# Recognizing a Mixed Helical Surface on an ArsR-Type Protein

This site posed a problem of mixed chemistry: aromatic and aliphatic side chains lay among lysines, arginines and amides, so a partner had to cover nonpolar surface without stranding polar groups. The target was an HTH arsR-type domain-containing protein from unclassified Candidatus Bathyarchaeota, and its partner was a 93-residue minibinder.

Target sequence: MEETKERHQRYLRAMNNPVRRKILRELKGGSATIEDLKTRTDLDEKTLSWHLDILEWGYCVEKQMKDNRVYYLLTKEGSVIDYIDK

Starting binder: SLEEEYDREVARIVSSPGQLETFRELAAKNLDYFLAALDPEAQEPTEDTLFDPETLKVNAIAFVFFWLHYVRGRGVEPSEEQREIMAELLKLQ

Modelled complex:
Amino acid sequence: MEETKERHQRYLRAMNNPVRRKILRELKGGSATIEDLKTRTDLDEKTLSWHLDILEWGYCVEKQMKDNRVYYLLTKEGSVIDYIDK
Amino acid sequence: SLEEEYDREVARIVSSPGQLETFRELAAKNLDYFLAALDPEAQEPTEDTLFDPETLKVNAIAFVFFWLHYVRGRGVEPSEEQREIMAELLKLQ
């Protein structure tokens, strides 16, 4: 009950930052490494990592290990960015 | 079905400026809920920032989208407060 409210508010908070929405937009075309995202967003790695942690905490992205590299990708919940941009 | 009804509501919010005014009314009735969900590192959590048109649109769409895909899609039981807010949104239609 209160756990579900907390999860909903985590999700809303993750979305309530324009920098995090920019990151989500850069993931719409497929998974990306932190180096790809750094280039695409012009954010330093510390700032980017911090926002990605919040996006993961808010159910919007997830990590995937492939060929010894970490890739970030949109979840179903994170695909909300497609509707927000319409 | 209820799922089809909710998809229609999301589409209405996305496609119609008049539906943002409906959500504005909903948010005004549930201020504590939506103010707590603003990110203070991006904006001051005040009525003025909540009712900024871009912020309002983000919250309207994300609120309904979470309900659809997390609560309904994963079968997670909503809180009483979430249920009341969604019922109020449907009533304002």
């Amino acid at each position: 009950m209160e756990e579900t409210k907390e999860r909903h508010q985590r999700y809303l908070r993750a979305m309530n930052n324009p920098v995090r929405r920019k990151i989500l937009r850069e993931l719409k075309g497929g998974s990306a490494t932190i180096e790809d995202l750094k280039t695409r967003t012009d954010l330093d790695e510390k700032t980017l990592s911090w926002h990605l942690d919040i996006l993961e905490w808010g159910y919007c992205v997830e990590k995937q290990m492939k060929d010894n590299r970490v890739y970030y990708l949109l979840t179903k919940e994170g695909s909300v960015i497609d509707y927000i941009d319409k | 079905s209820l799922e089809e009804e909710y998809d229609r509501e999301v589409a209405r919010i996305v496609s119609s400026p008049g539906q943002l005014e409906t959500f504005r009314e909903l948010a005004a009735k549930n201020l504590d809920y939506f103010l707590a969900a603003l990110d203070p590192e991006a904006q001051e959590p005040t009525e003025d920032t909540l009712f900024d048109p871009e912020t309002l649109k983000v919250n309207a769409i994300a609120f309904v989208f979470f309900w659809l895909h997390y609560v309904r899609g994963r079968g997670v039981e909503p809180s009483e407060e979430q249920r009341e807010i969604m019922a109020e949104l449907l009533k304002l239609q």

All structures and effects on binding were computed, and none was checked by experiment.

At the outset, the binder's helix 5 lay across target Tyr11, Met15, Val80 and Ile84, while helix 3 and the following loop ran from target Lys5 to Arg20. Each mutant carried several swaps in the binder and was compared with the current lead, initially the starting design.

## The margins of the site

A11E+A37G ranked far higher and became the current lead. In helix 1, Ala11 had made no steady contact, whereas Glu11 lay against target Tyr83 and formed a salt bridge with Lys86. In helix 3, Gly37 gave up alanine's contact with target Leu12 but kept the backbone hydrogen bonds to Arg13 and Asn16. Binder Glu3 and Asp7 also reached target Lys76. Acidic groups meeting a basic rim plausibly helped, though neither swap was tested alone.

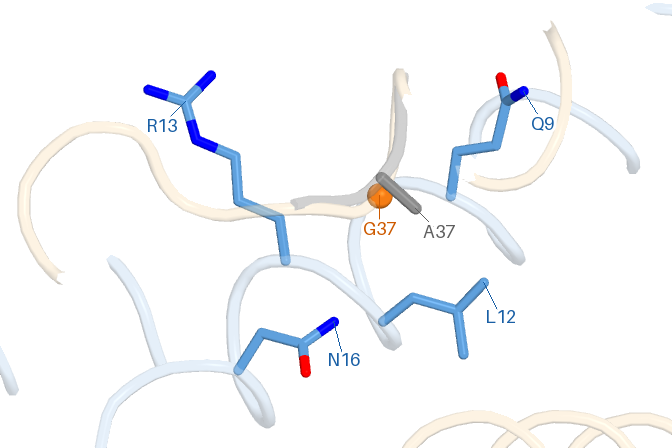
A37G beside target Leu12, Arg13 and Asn16, with the old side chain gray, the new one orange and target residues blue. Dashes in these pictures mark polar contacts in a single prediction; the discussion ignores those that don't recur across predictions.

N59L+Q82I ranked lower. Leu59 in helix 5 touched target Leu12 but lost asparagine's hydrogen bond to Asn16. Ile82 in helix 6 rested on target Thr4 and His8, to which glutamine had hydrogen-bonded. Nonpolar contact apparently did not repay the loss of these amides.

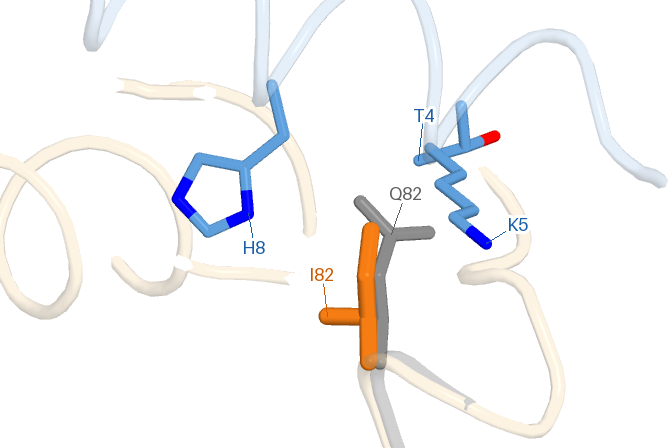
Q82I near target Thr4, Lys5 and His8.

## Helix 5 and its neighbors

With L26Q+L31E+A62T, the design ranked far lower and had no reliably predicted binding mode. Binder Ala62 had sat against target Tyr11, but Leu26 and Leu31, in helices 2 and 3, had no steady target partners. Making those leucines polar may have disturbed the binder's own fold.

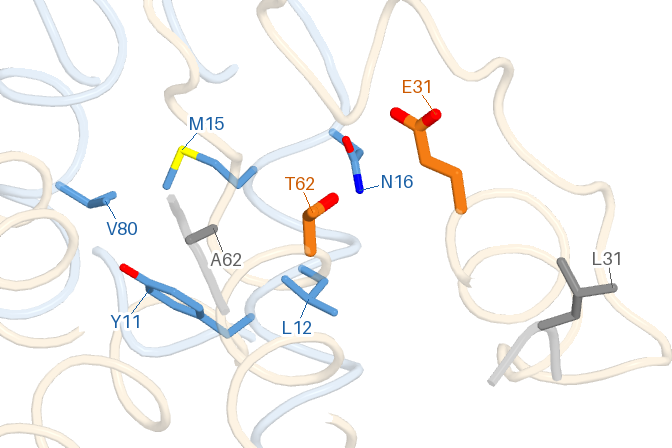
A62T and L31E overlaid on the earlier design's pose, near target Tyr11, Leu12 and Met15.

E3L+F63K+F66W also ranked far lower, and its placement on the target was uncertain. Binder Glu3 had contacted target Lys76, Phe63 had met His8, and Phe66 had nestled among Arg7, His8, Tyr11, Tyr59 and Glu77. Both a new positive charge and a larger ring could have been awkward in this basic, closely fitted region.

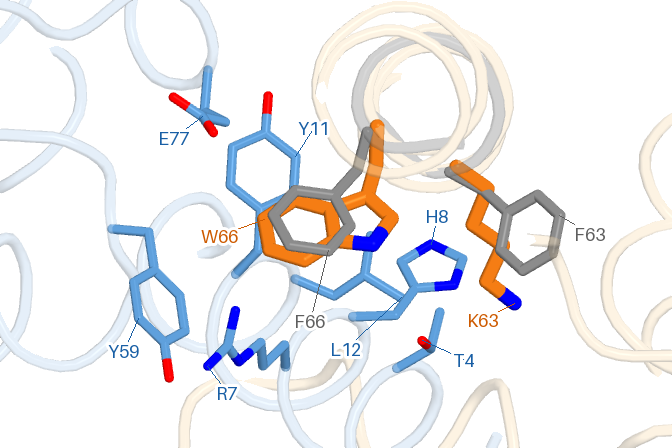
F66W and F63K near target Arg7, His8 and Tyr11.

The mutant F66Y+E81Y ranked far lower too. Binder Tyr66 retained target Arg7, His8 and Tyr11 but lost Tyr59 and Glu77, while Tyr81 in helix 6 touched target Lys5 without the former salt bridge. The added hydroxyl at 66 may have been hard to accommodate, since burying one without a partner is costly.

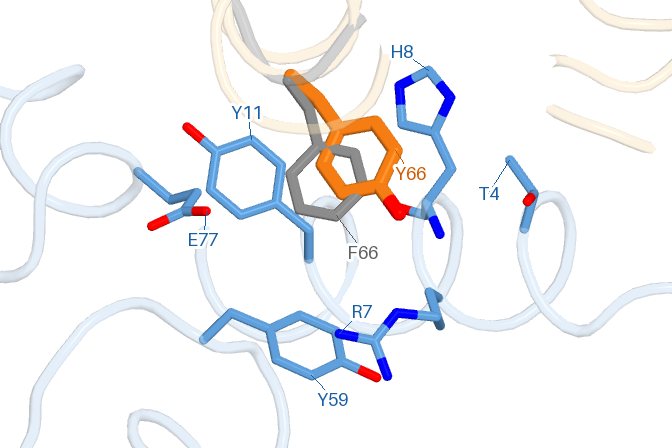
F66Y among target Arg7, His8, Tyr11, Tyr59 and Glu77.

F65I+R74V+E81L ranked lower. Binder Phe65 had spread across target Lys76, Glu77, Ser79, Val80 and Tyr83; the shorter, branched isoleucine reached only Val80 and Tyr83. Binder Val74 and Leu81 forfeited the salt bridges to target Glu77 and Lys5, so coverage and charge pairing declined together.

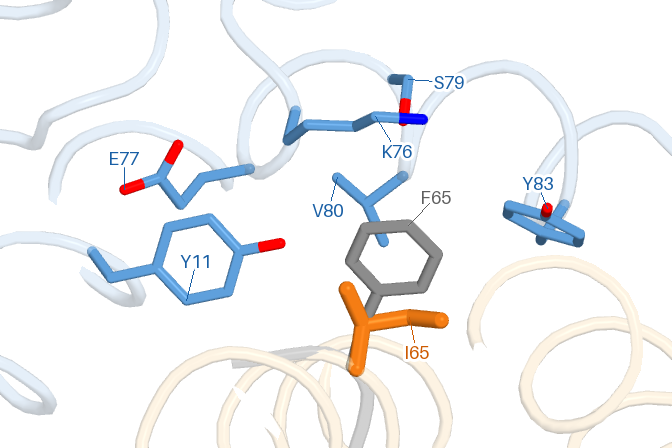
F65I facing target Val80 and Tyr83.

A lower rank also followed D39E+R74E+E81Q. In the binder's loop, Glu39 kept aspartate's polar links to target Asn17 and Arg20 but no longer lay against Arg13 and Asn16. Gln81 hydrogen-bonded to target Lys5 in place of a salt bridge. Reversing the charge at 74 removed the pairing with target Glu77, a plausible part of the cost.

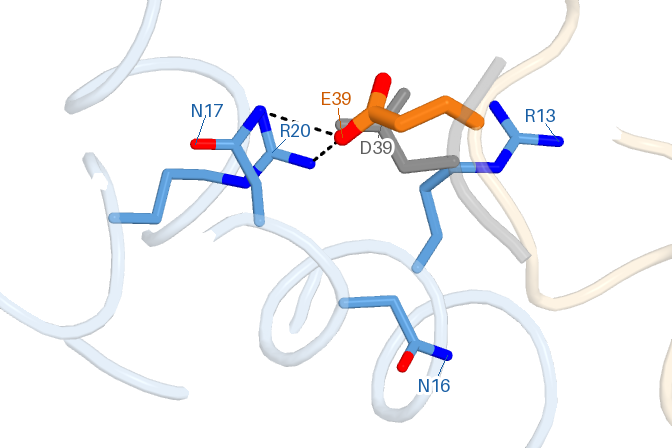
D39E beside target Arg13, Asn16, Asn17 and Arg20.

A62F+F66V+H69R ranked far lower, yielding no dependable model of the complex. These helix 5 swaps put a bulky ring where alanine had met target Tyr11, shrank the side chain beside Arg7 and His8, and placed a positive charge where histidine had touched Lys76. Crowding, a cavity or repulsion could each have contributed.

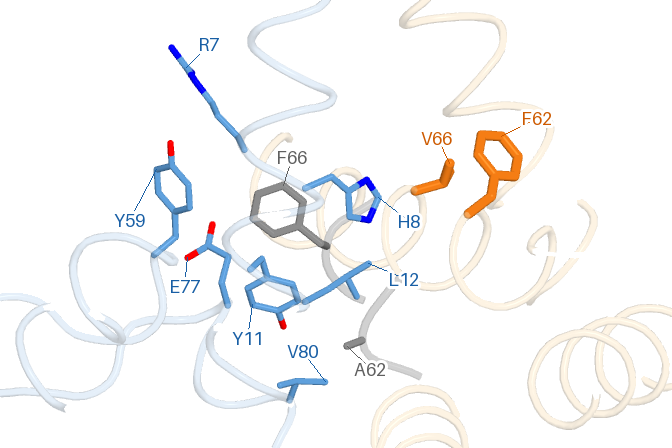
A62F and F66V superimposed on the earlier design's pose, near target His8, Tyr11 and Leu12.

## Around the target's Tyr11 and Tyr83

V14I+Q19F+A62T ranked higher and took over as the current lead. Ile14 in helix 1 reached target Tyr83, which valine had not steadily touched, and binder Thr62 added target Leu12 to alanine's contact with Tyr11. Position 19 in helix 2 remained without a steady partner. Modest enlargement probably improved the fit, although credit could not be divided. The presence of A62T here also suggested that the leucine swaps had caused the earlier drop with L26Q+L31E+A62T.

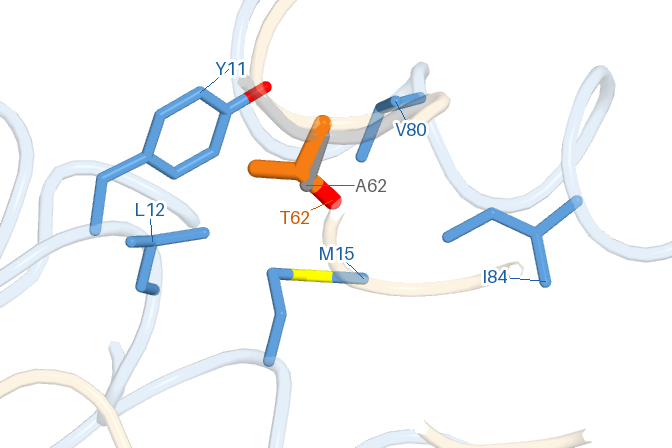
A62T near target Tyr11, Leu12 and Met15.

G37A+K57R+T62V ranked about level, leaving the current lead in place. Binder Val62 extended to target Met15 and Val80, while Ala37 gained Gln9 and Leu12 but lost the backbone bond to Arg13. Binder Arg57 hydrogen-bonded to the target backbone at Tyr83 and Lys86 instead of Ile84. Restoring alanine at no net cost hinted that Glu11 had mattered more than Gly37 in the first mutant.

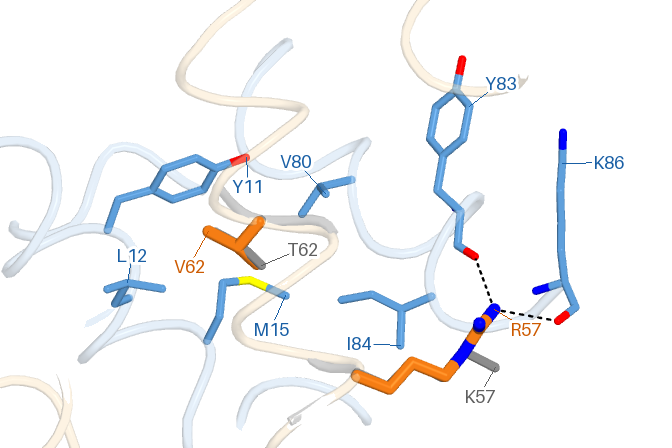
T62V and K57R near target Tyr11, Met15, Val80, Tyr83 and Lys86.

The rank scarcely moved with F65M+F66L+E77K, which was not kept. Binder Met65 still covered target Lys76, Val80 and Tyr83, and Leu66 held His8 and Tyr11 while releasing Thr4 and Arg7. The binder's loop residue 77 kept its hydrogen bond to target Thr4, made through the backbone. Aromatic rings thus seemed dispensable at 65 and 66 if suitable hydrophobic groups replaced them.

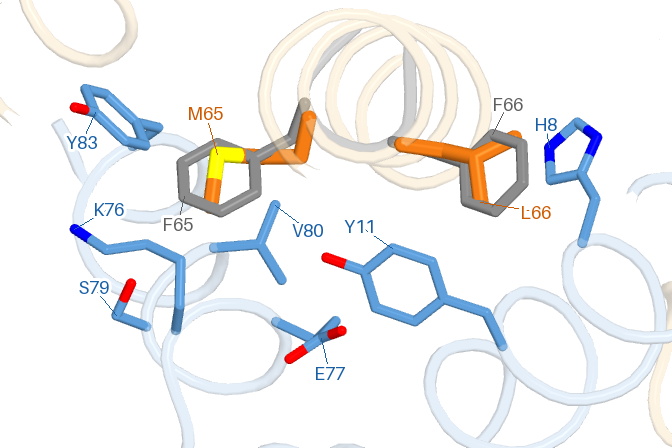
F65M and F66L against target His8, Tyr11, Val80 and Tyr83.

T62N+R74K ranked alongside the current lead without displacing it. Binder Asn62 kept target Tyr11 and Leu12 and added a hydrogen bond to His8, suggesting room for a compact polar group. Binder Lys74, like arginine, paired with target Glu77 despite the nearby positive charge of Arg7.

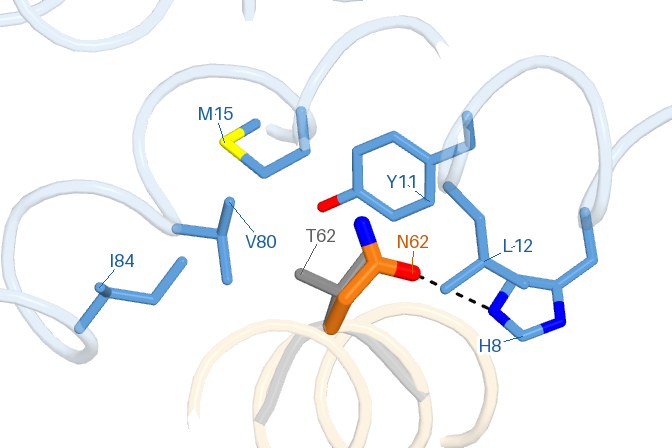
T62N beside target His8, Tyr11 and Leu12.

I61V+E81V likewise left both the ranking and the current lead essentially unchanged. The smaller Val61 in helix 5 still touched target Tyr83 and Ile84. Binder Val81 lost the salt bridge to target Lys5 without evident penalty, which pointed toward the accompanying swaps as the problem in earlier mutants that had replaced Glu81.

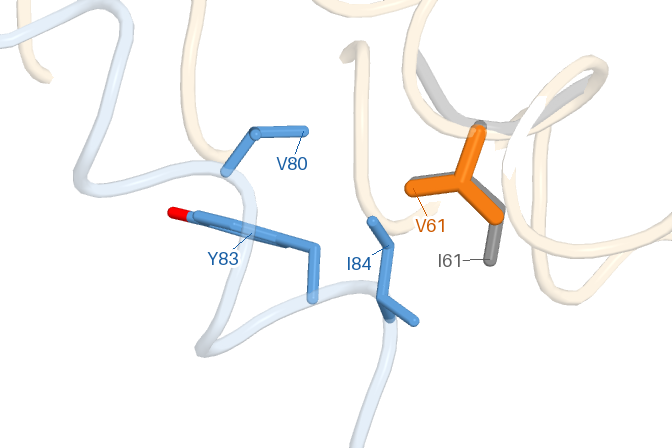
I61V next to target Val80, Tyr83 and Ile84.

For Y33M+F65Y the rank was again similar, and the current lead stayed. Binder Tyr65 preserved phenylalanine's contacts and hydrogen-bonded to target Lys76 and Ser79. Met33 in helix 3 kept touching target His8 but lost Lys5 and the hydrogen bonds to His8 and Gln9. The changes may have offset each other, or each may have mattered little.

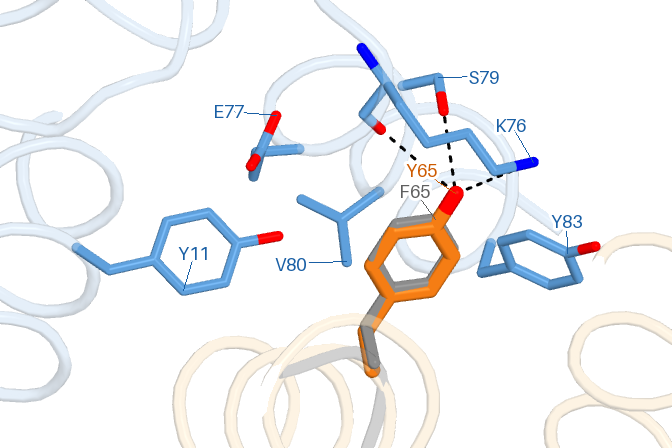
F65Y near target Lys76, Ser79, Val80 and Tyr83.

## The center and its basic flank

E11D+V58F+V71L ranked lower. The shorter binder Asp11 lost the salt bridge to target Lys86 and only grazed Tyr83, while Leu71 remained marginal. Phe58 in helix 5 added target Asn16 to valine's contacts with Met15, Arg21 and Ile84. However, the neighboring binder residues Glu54 and Lys57 lost their links to target Arg21 and Ile84, perhaps displaced by the ring.

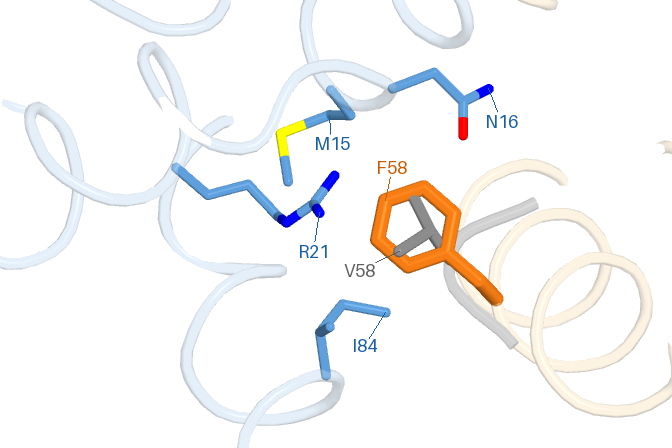
V58F among target Met15, Asn16, Arg21 and Ile84.

T62Y+F65N+F66L ranked far lower. Binder Tyr62 left target Tyr11 and reached Met15, Val80 and Ile84. Asn65 made hydrogen bonds to target Tyr11 and Glu77 but uncovered Lys76 and Tyr83. Binder Leu66 made the same contacts as when previously tolerated, so bulk at 62 and lost hydrophobic cover at 65 were the likelier causes.

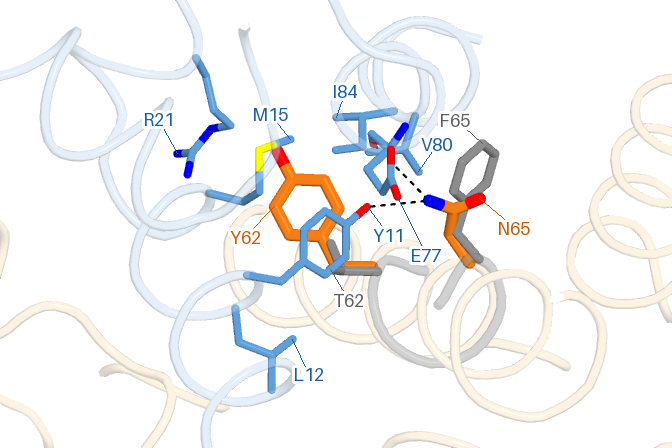
T62Y and F65N near target Tyr11, Met15, Val80 and Ile84.

The pair N59W+F65W also ranked far lower. Binder Trp65 added target Tyr11 to the old contacts, whereas Trp59 pressed on Leu12 and Asn16 without asparagine's hydrogen bond. Binder Gly37, Asp39 and Ala42 lost contacts with target Asn16 or Asn17, suggesting that the extra bulk had pushed that segment aside.

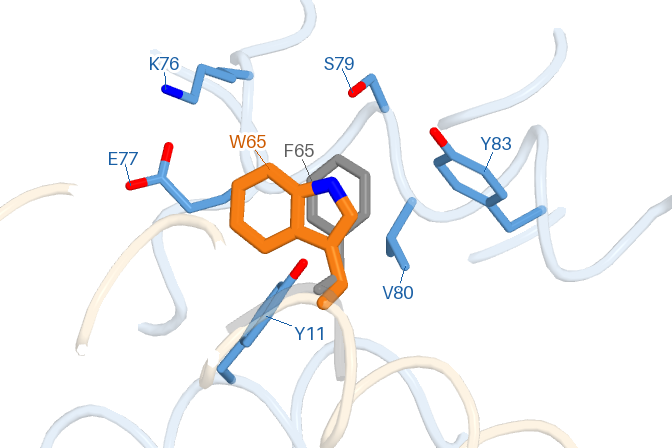
F65W beside target Tyr11, Lys76, Val80 and Tyr83.

D39Q+P40E+Y70E ranked lower despite forming new salt bridges. Binder Glu40 took over target Arg20, but Gln39 lost aspartate's hold on Asn16, Asn17 and Arg20. Binder Glu70 paired with target Arg7, where tyrosine had rested, yet lay near the like-charged Glu77. Moving the loop's acid apparently failed to reproduce aspartate's fit, and removing proline may have loosened the loop.

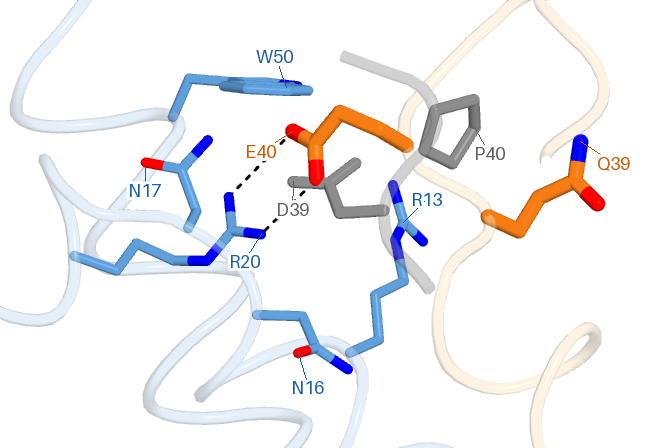
D39Q and P40E near target Arg13, Asn16, Asn17 and Arg20.

E54A+N59L+E77R ranked lower as well. Binder Ala54 abandoned the salt bridge to target Arg21, and Leu59 again touched Asn16 without hydrogen-bonding to it. Binder Arg77 lost contact with target Met1 but kept its backbone bond to Thr4. Since lysine had been tolerated at 77, the missing polar links at 54 and 59 seemed more likely responsible.

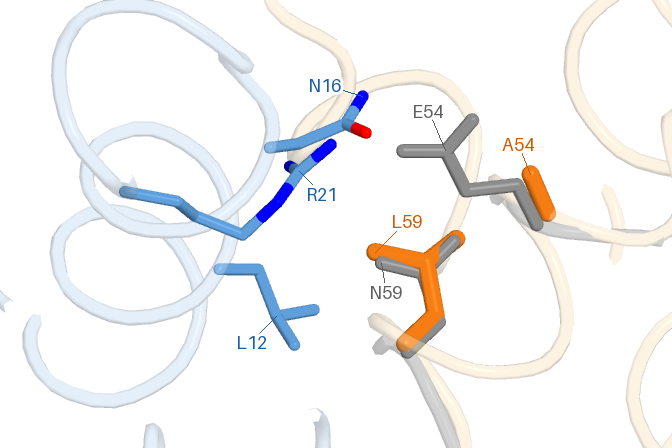
N59L and E54A facing target Leu12, Asn16 and Arg21.

## What the surface asked of a binder

The best design carried A11E+A37G and V14I+Q19F+A62T. It ranked far higher than the start, with a confidently predicted interface.

Final binder: SLEEEYDREVERIISSPGFLETFRELAAKNLDYFLAGLDPEAQEPTEDTLFDPETLKVNAITFVFFWLHYVRGRGVEPSEEQREIMAELLKLQ

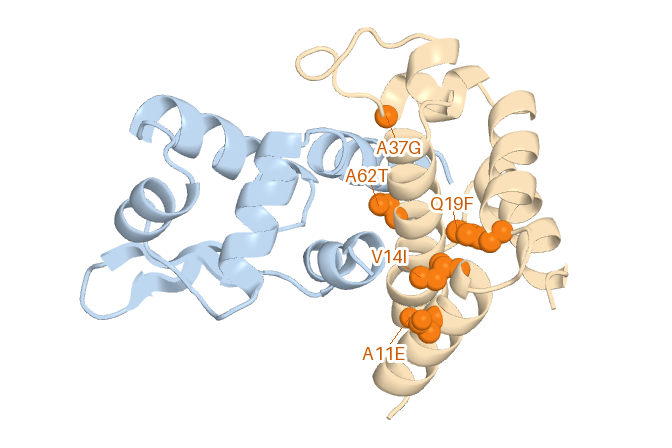
The final complex, with the target pale blue, the binder pale orange and side chains differing from the start as orange spheres.

The predictions favored a closely fitted, largely nonpolar center on helix 5. Binder position 62, facing target Tyr11 and Leu12, suited compact threonine, valine or asparagine. Position 65, over target Val80 and Tyr83, accepted phenylalanine, methionine or tyrosine, and position 66, against target His8 and Tyr11, accepted phenylalanine or leucine. Aliphatic residues at binder positions 14, 58 and 61 covered the patch formed by target Met15, Tyr83 and Ile84.

Around that center, the models favored polar groups of matching reach: binder Glu11 for target Lys86, Asp39 for Asn17 and Arg20, Glu54 for Arg21, Asn59 for Asn16, and arginine or lysine at 74 for target Glu77. The binder's salt bridge to target Lys5 appeared optional.

Changes to avoid, inferred from combined swaps, were aromatic bulk at binder positions 58, 59 and 62, tyrosine or tryptophan at 66, shortened side chains at 65, nonpolar replacements for Asn59, and polar replacements for leucines that might support the fold. Added contacts did little for the predicted ranking when they came at the expense of well-placed polar ones.